The target is uL1, a protein of the large ribosomal subunit. Its site consists of a helix, the edge of a neighboring β-strand and the loops nearby.

Target sequence: MVKEVSYAKFDATIEAHLNLGIDPRKADQQVRGTVALPNGTGKNVRVLVLAESVGQKNALEAGADYVGLDDLIEKIQGGWFEFDATIATTLVMRKVGRLGRLLGPRGLMPSPKAGTVVPEEDVGRAVGELKGGRVEFRLDRTSNIHVTIGKSSFTKEALYQNFSALMEAIVTARPSAAKGQYIHSITLAPTMGAGIKVDQVRASQLRTS

Starting binder, a 77-residue miniprotein: DEAIEELREKLREGKVNLKEFEEVFGDYDTDDDSELIEMLRDALEFFLYVREPGDILRIDIYEEDGETEVDIRLLDN

In silico complex, binder last:
């Protein structure tokens, strides 16, 4: 048994599930939006920032995982892709554009449309958004919203603050056409980890203890 | 506080309704969205205080006889 086959304790994802009293089929009763969770979701997003000196400083202060320019470009050209998201400043896009052939197919190319090409003063905000401080919510066809609010390892206070921010955002997103009780139910549940749920067949085949 | 422990026992046995919750946490105007949010925050805080690993919190908010009713319960995993 060379590879570890690990039942290692799972830091389960905590999800909030809300049933709303609105009709998702009606165009004027749609609910969607984003919310900044003050404590993040616990997702380990590795953020790479391509910038010059001021942008690099802002990226480091915001907690980016990899910060630089020419050195990182060279690493990427050499086949290094051990990051999950990329931010570039507008000032450096001439140099970054030539990475499009390598980053584009992997979904790692920064773009203004995705909010990942930004002025130097916005680098900090962009890093924070990518580090998982921002979640999207959208009413599905069964009038439910499903949102990750953290991990089981989060402190009570961290989960409480995230939940509070989510609730404020959902109430603010209430359509004017909605009538009656807006929120019908709320469920807070741990999951066995998103990866385990997706790979249940594979995990069973590995014979975990 | 004995009131909180009694509420915990009721939650473990089945469910806690709004009146029982309000006996401990104070009254809420559930027609006011901000007071409804406050009640939900208090319910979450209470759940986090009493939870055991694997507990699933379920809160139902509905209308019965023209009045808003709330049920707070734990679901089995």
């Amino acid at each position: 048994m060379v590879k570890e086959v690990s039942y290692a304790k799972f830091d389960a994802t905590i999800e909030a599930h809300l049933n709303l009293g609105i009709d998702p089929r009606k165009a004027d009763q749609q609910v969607r939006g984003t919310v900044a969770l003050p404590n993040g979701t616990g997702k380990n997003v590795r953020v790479l920032v391509l910038a010059e000196s001021v942008g690099q400083k802002n990226a480091l202060e915001a907690g980016a995982d990899y910060v630089g320019l020419d050195d990182l470009i060279e690493k990427i050209q050499g086949g290094w892709f051990e990051f999950d998201a990329t931010i570039a400043t507008t000032l450096v896009m001439r140099k970054v554009g030539r990475l499009g052939r390598l980053l584009g197919p992997r979904g790692l190319m920064p773009s203004p449309k995705a909010g990942t090409v930004v002025p130097e003063e916005d680098v900090g905000r962009a890093v924070g958004e990518l580090k998982g401080g921002r979640v999207e919510f959208r009413l599905d066809r069964t009038s439910n919203i499903h949102v990750t609010i953290g991990k089981s390892s989060f402190t009570k206070e961290a989960l409480y603050q995230n939940f509070s921010a989510l609730m404020e955002a959902i109430v603010t997103a209430r359509p004017s056409a909605a009538k009656g009780q807006y929120i019908h139910s709320i469920t807070l549940a741990p999951t066995m980890g998103a990866g385990i749920k997706v790979d249940q067949v594979r995990a069973s085949q590995l014979r975990t203890s | 506080d004995e009131a909180i422990e009694e509420l915990r026992e009721k939650l473990r046995e089945g469910k806690v309704n709004l009146k029982e919750f309000e006996e401990v946490f104070g009254d809420y105007d559930t027609d006011d969205d901000s007071e409804l949010i406050e009640m939900l925050r208090d319910a979450l805080e209470f759940f986090l205080y009493v939870r055991e690993p694997g507990d699933i919190l379920r809160i139902d908010i509905y209308e019965e006889d023209g009045e808003t009713e709330v049920d707070i319960r734990l679901l089995d995993n």

All structures here are models, and every effect on binding is a computed estimate that no experiment has tested.

The binder's third helix lies along the target's helix, meeting hydrophobic residues such as Y160, F163 and V171 and forming salt bridges with E168 and R174. Its first strand pairs with the target's strand through backbone hydrogen bonds to H184, I186 and L188. Each round makes one or more swaps in the baseline, the best binder so far.

After I37L, in the binder's third helix, the modeled interface is plausibly more stable. Isoleucine touches the target's V171, whereas leucine lies against M167 and E168. Leucine branches farther from the backbone, which may suit both the helix and this patch of the target. I37L enters the baseline.

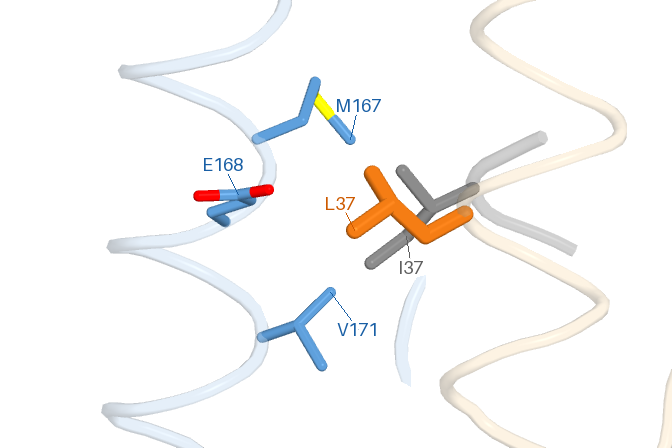
I37L beside target residues M167, E168 and V171, with the old side chain gray, the new one orange and the target's residues blue. Only one of the repeated predictions is pictured each time, with dashes for its possible hydrogen bonds; the text follows the consensus of the predictions, so the two can differ.

In this binder, R41L is predicted to reduce binding sharply. The arginine, one helical turn along, rests against the target's Y160 and forms a salt bridge with E168. With leucine, the complex cannot be modeled reliably. Loss of the charge pair is a likely cause, and R41 stays.

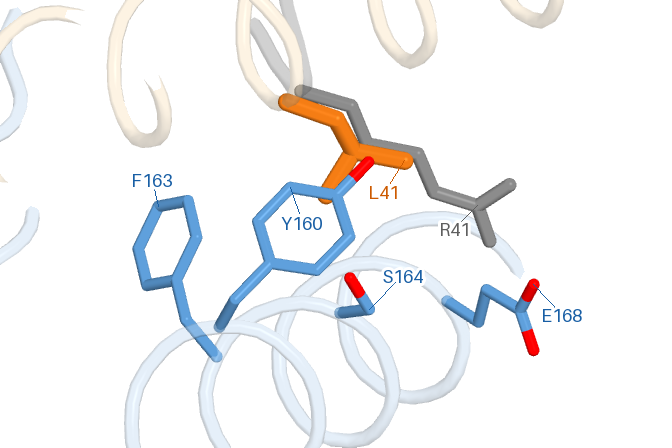
R41L with target residues Y160, F163, S164 and E168.

With L37T, the binder appears in the model to bind much less tightly, and its placement becomes uncertain. Threonine is shorter and more polar than leucine, so it probably cannot cover the target's M167 and E168 as well. The baseline keeps leucine.

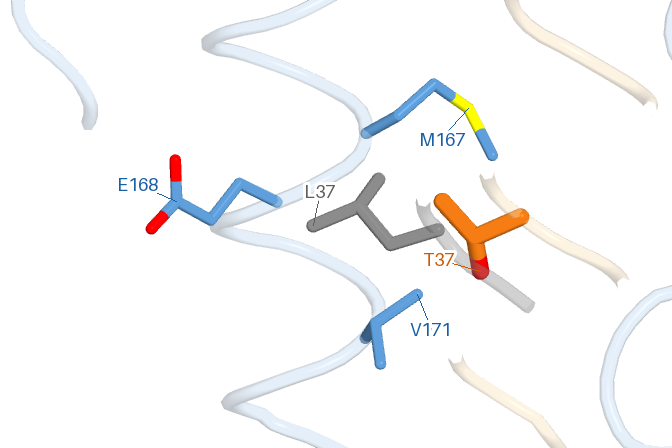
L37T with target residues M167, E168 and V171.

The T68H variant, altered in the binder's second strand, is predicted to bind worse. Threonine and histidine both hydrogen-bond to the target's Q181, so the contacts do not explain the decline. The swap is dropped.

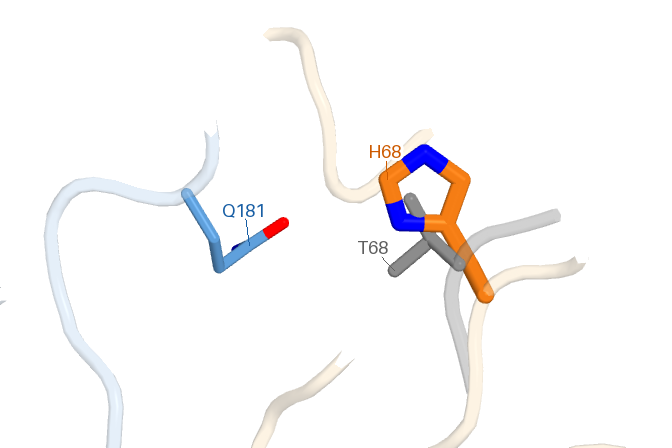
T68H and the target's Q181.

After D60Y, the computed interface is plausibly far less stable. The aspartate, in the binder's first strand, only grazes the target's H184 and S185. Tyrosine settles against S185, and the binder's R41 gains a hydrogen bond to the target's S164. These added contacts offer no explanation for the loss, and D60 remains.

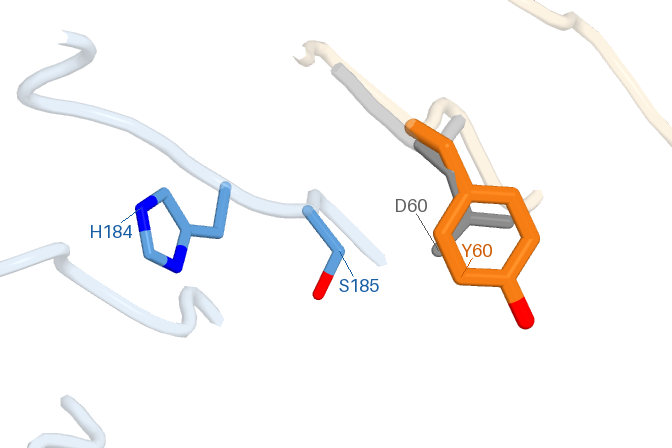
D60Y next to target residues H184 and S185.

Together, R41H, F47L, L57R and I59F are expected to reduce binding severely. In the baseline, the binder's R41 pairs with the target's E168, F47 and L57 both touch L188, and the backbones of L57 and I59 bond to the target's strand. The variant has no dependable bound arrangement. It may suffer from a lost salt bridge or from a charge placed beside L188, but no single swap can be blamed. None is kept.

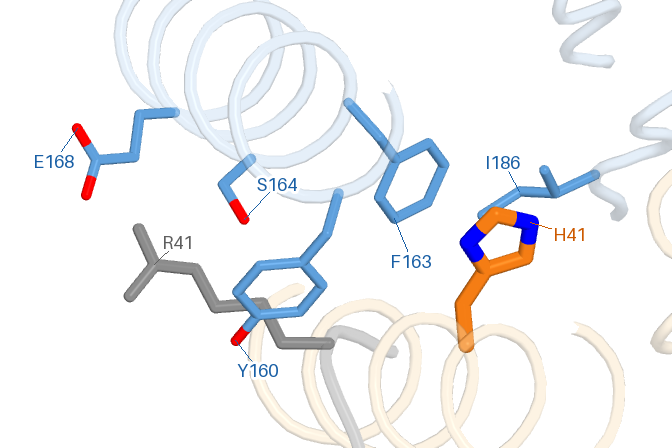
R41H, with the variant superimposed on the earlier design's pose, near target residues Y160, F163, S164, E168 and I186.

With L37A, predicted binding is much weaker, and the model cannot place the binder with confidence. Alanine favors helices, but its methyl group is unlikely to fill the space leucine occupies against the target's M167 and E168. Taken with the threonine result, this suggests that the position needs hydrophobic bulk. L37 stays.

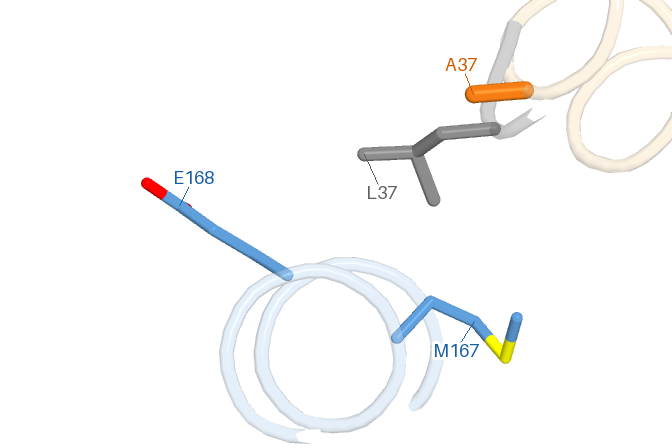
L37A facing target residues M167 and E168.

For the L48F variant, the model indicates worse binding. Leucine, late in the binder's third helix, contacts the target's K156 and Y160. Phenylalanine keeps K156 but trades Y160 for L159 and L188, while the binder's R58 comes against the target's S185. The rigid ring may fit less comfortably here, and the baseline retains leucine.

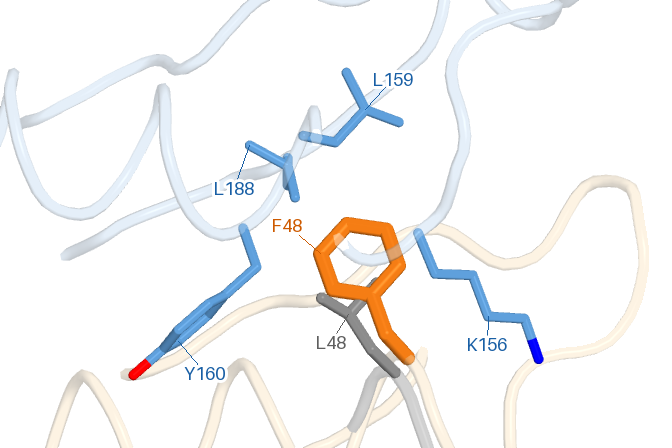
L48F among target residues K156, L159, Y160 and L188.

After L44A, I56V, R58M and I59Y, the predicted interface is far less stable. Beforehand, the binder's L44 touches the target's Y160 and F163, I56 touches A189, R58 skims the target's strand, and I59 bonds through its backbone to I186. No trustworthy complex emerges afterward. Changing three residues in the pairing strand could disturb its fit, but the effects cannot be separated, and the set is discarded.

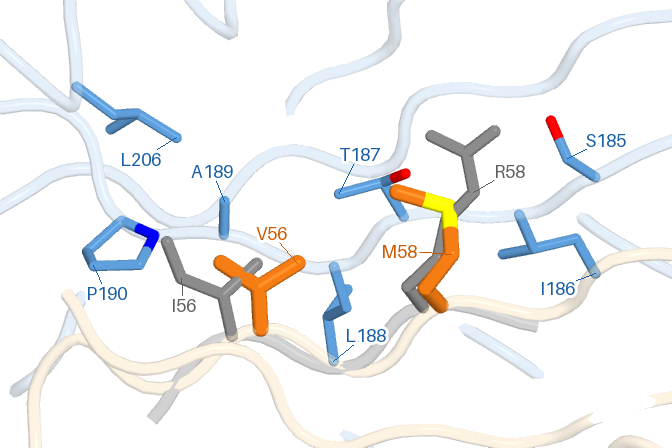
I56V and R58M, with the variant overlaid on the earlier design's pose, along target residues S185 to P190.

In this binder, R41K is predicted to boost binding. Lysine preserves the Y160 contact and the salt bridge with the target's E168, and it also lies against S164 and E168. The gain comes despite the loss of the hydrogen bond between the binder's T68 and the target's Q181. Set beside R41L, it suggests that a positive charge on a long, flexible chain suits this spot, with lysine fitting more snugly. R41K joins the baseline.

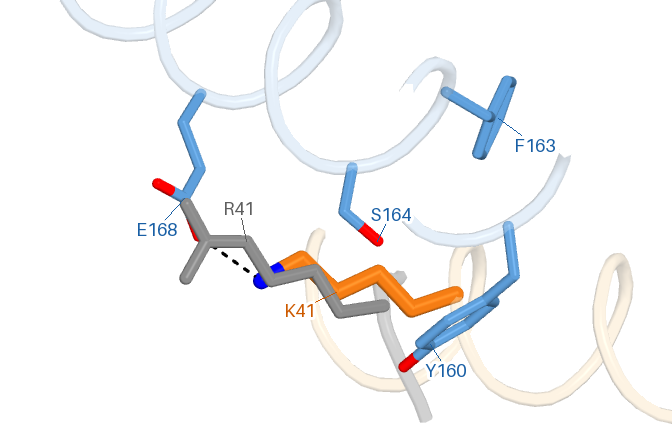
R41K with target residues Y160, F163, S164 and E168.

With L40M, the modeled binder appears to hold the target much less tightly. Leucine reaches from the binder's third helix to the target's I186, and methionine adds M167 and I183. The wider contact does not account for the result, although immobilizing a longer, more flexible chain may carry a cost. L40 is retained.

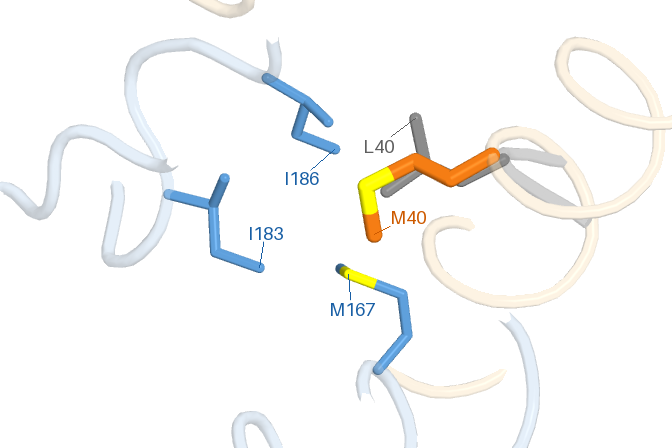
L40M near target residues M167, I183 and I186.

The variant combining D33E, L44A, E45A and Y49D, all in the binder's third helix, is predicted to bind better. E33 keeps the salt bridge with the target's R174 and also reaches V171. A44 retains F163 but gives up Y160 and L188, while A45 still touches Y160. Where Y49 only brushes the target's K156, D49 forms a salt bridge with it.

Elsewhere, the binder's L37 gains contact with the target's V171, I61 meets the side of H184, and R51 hydrogen-bonds to the backbone of S152. Smaller side chains in the middle may let the helix settle closer while charge pairs hold its ends, though no swap can take individual credit. L44A, part of an earlier discarded set, is evidently tolerated in this company. All four enter the baseline.

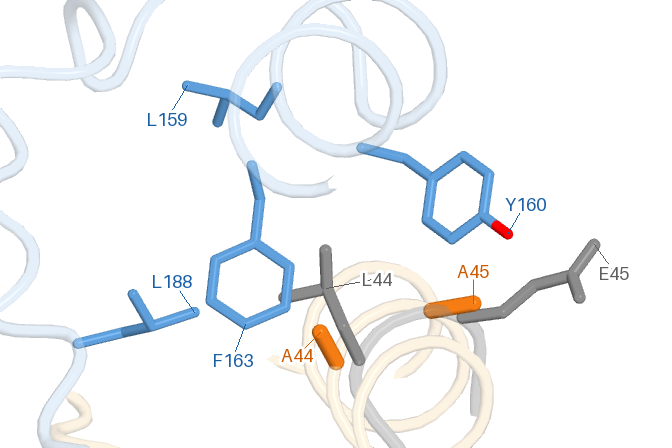
L44A and E45A opposite target residues L159, Y160, F163 and L188.

After L48I, D55S, L57R and I59V, the interface is expected to be much less stable. In the baseline, the binder's L48 touches the target's K156, L159 and Y160, D55 sits loosely near L188 and P190, and L57 and I59 pair with the target's strand. The variant's position is unresolved. L57R again brings a charge toward the hydrophobic L188, making it a suspect, though it is not tested alone. The baseline stands.

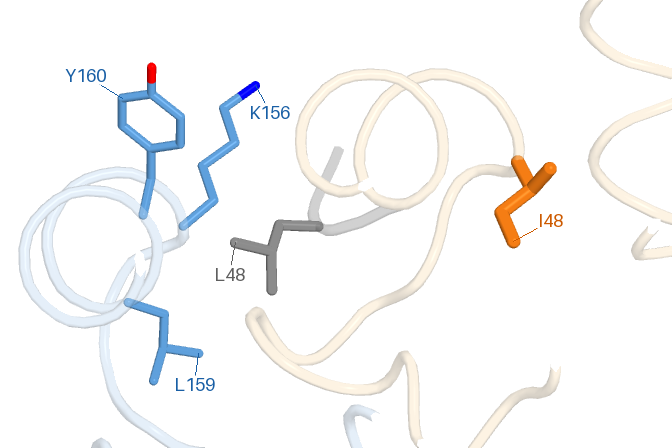
L48I, with the variant placed on the earlier design's pose, beside target residues K156, L159 and Y160.

In combination, A44G, I56A, L57N and D76F greatly reduce predicted binding, leaving no reliable model of the complex. The first three remove hydrophobic surface that meets the target's F163, A189 and L188, respectively, and glycine may also loosen the helix. The binder's D76 has no lasting target contact to lose. The individual contributions are unknown, and all four are dropped.

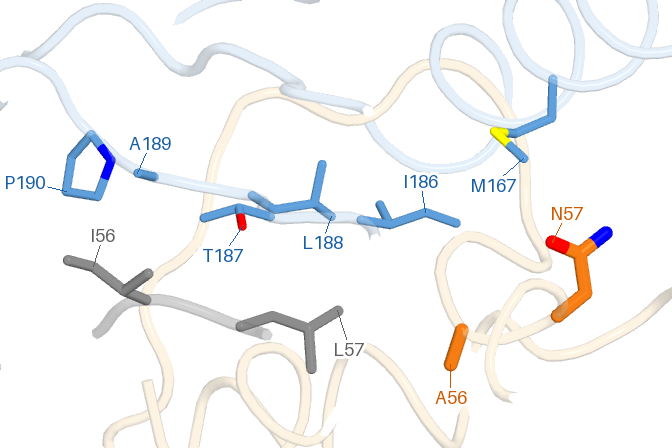
L57N and I56A, with the variant superimposed on the earlier design's pose, near target residues I186 to P190.

With I59V, the binder appears in the model to bind about as tightly as before. Valine also favors strands, and it preserves the backbone hydrogen bond to the target's I186. The binder's L40 gains contact with I183, while I61 loses its packing against H184. I59V alone is therefore unlikely to explain the earlier loss in the set that contained it. The baseline keeps isoleucine.

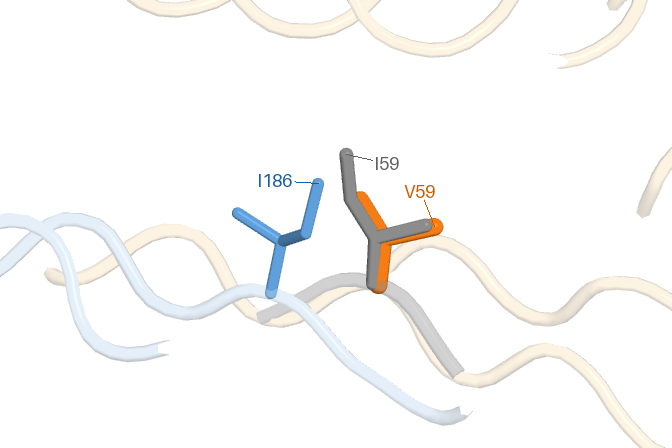
I59V and the target's I186.

The best design carries D33E, I37L, R41K, L44A, E45A and Y49D. It is predicted to bind far better than the starting binder, with a confidently modeled interface.

Final sequence: DEAIEELREKLREGKVNLKEFEEVFGDYDTDDESELLEMLKDAAAFFLDVREPGDILRIDIYEEDGETEVDIRLLDN

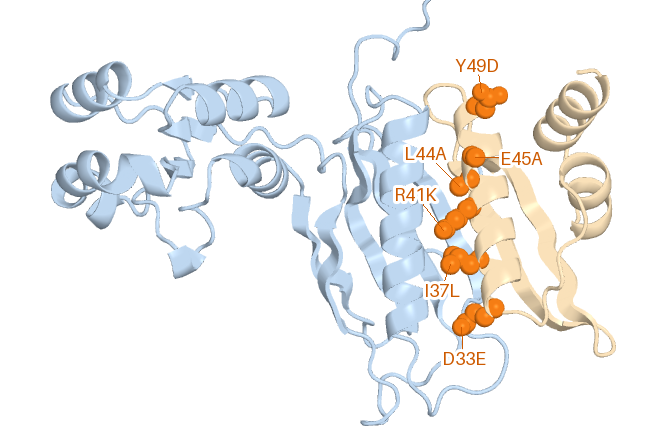
The whole final complex, with the target pale blue, the binder pale orange and the side chains that differ from the start as orange spheres.

For this target, the predictions favor a helix with well-fitted hydrophobic side chains and complementary charges. They prefer leucine at binder position 37 against the target's M167, E168 and V171, at 40 against I186, and at 48 against K156, L159 and Y160. Position 41 does best with lysine facing the target's E168. Acidic residues at 33 and 49, opposite R174 and K156, and alanines at 44 and 45, opposite F163 and Y160, are supported as a group.

Alongside the helix, the favored binder pairs its backbone at 57, 59 and 61 with the target's L188, I186 and H184. It keeps hydrophobic side chains at 47, 56 and 57 against L188 and A189, and accepts isoleucine or valine at 59. The predictions argue against small or polar residues at 37, loss of the charge at 41, and the larger replacements M40, F48, Y60 and H68, even where these add contacts. Charged or polar residues at 57 also look unfavorable, though that evidence comes only from combined swaps.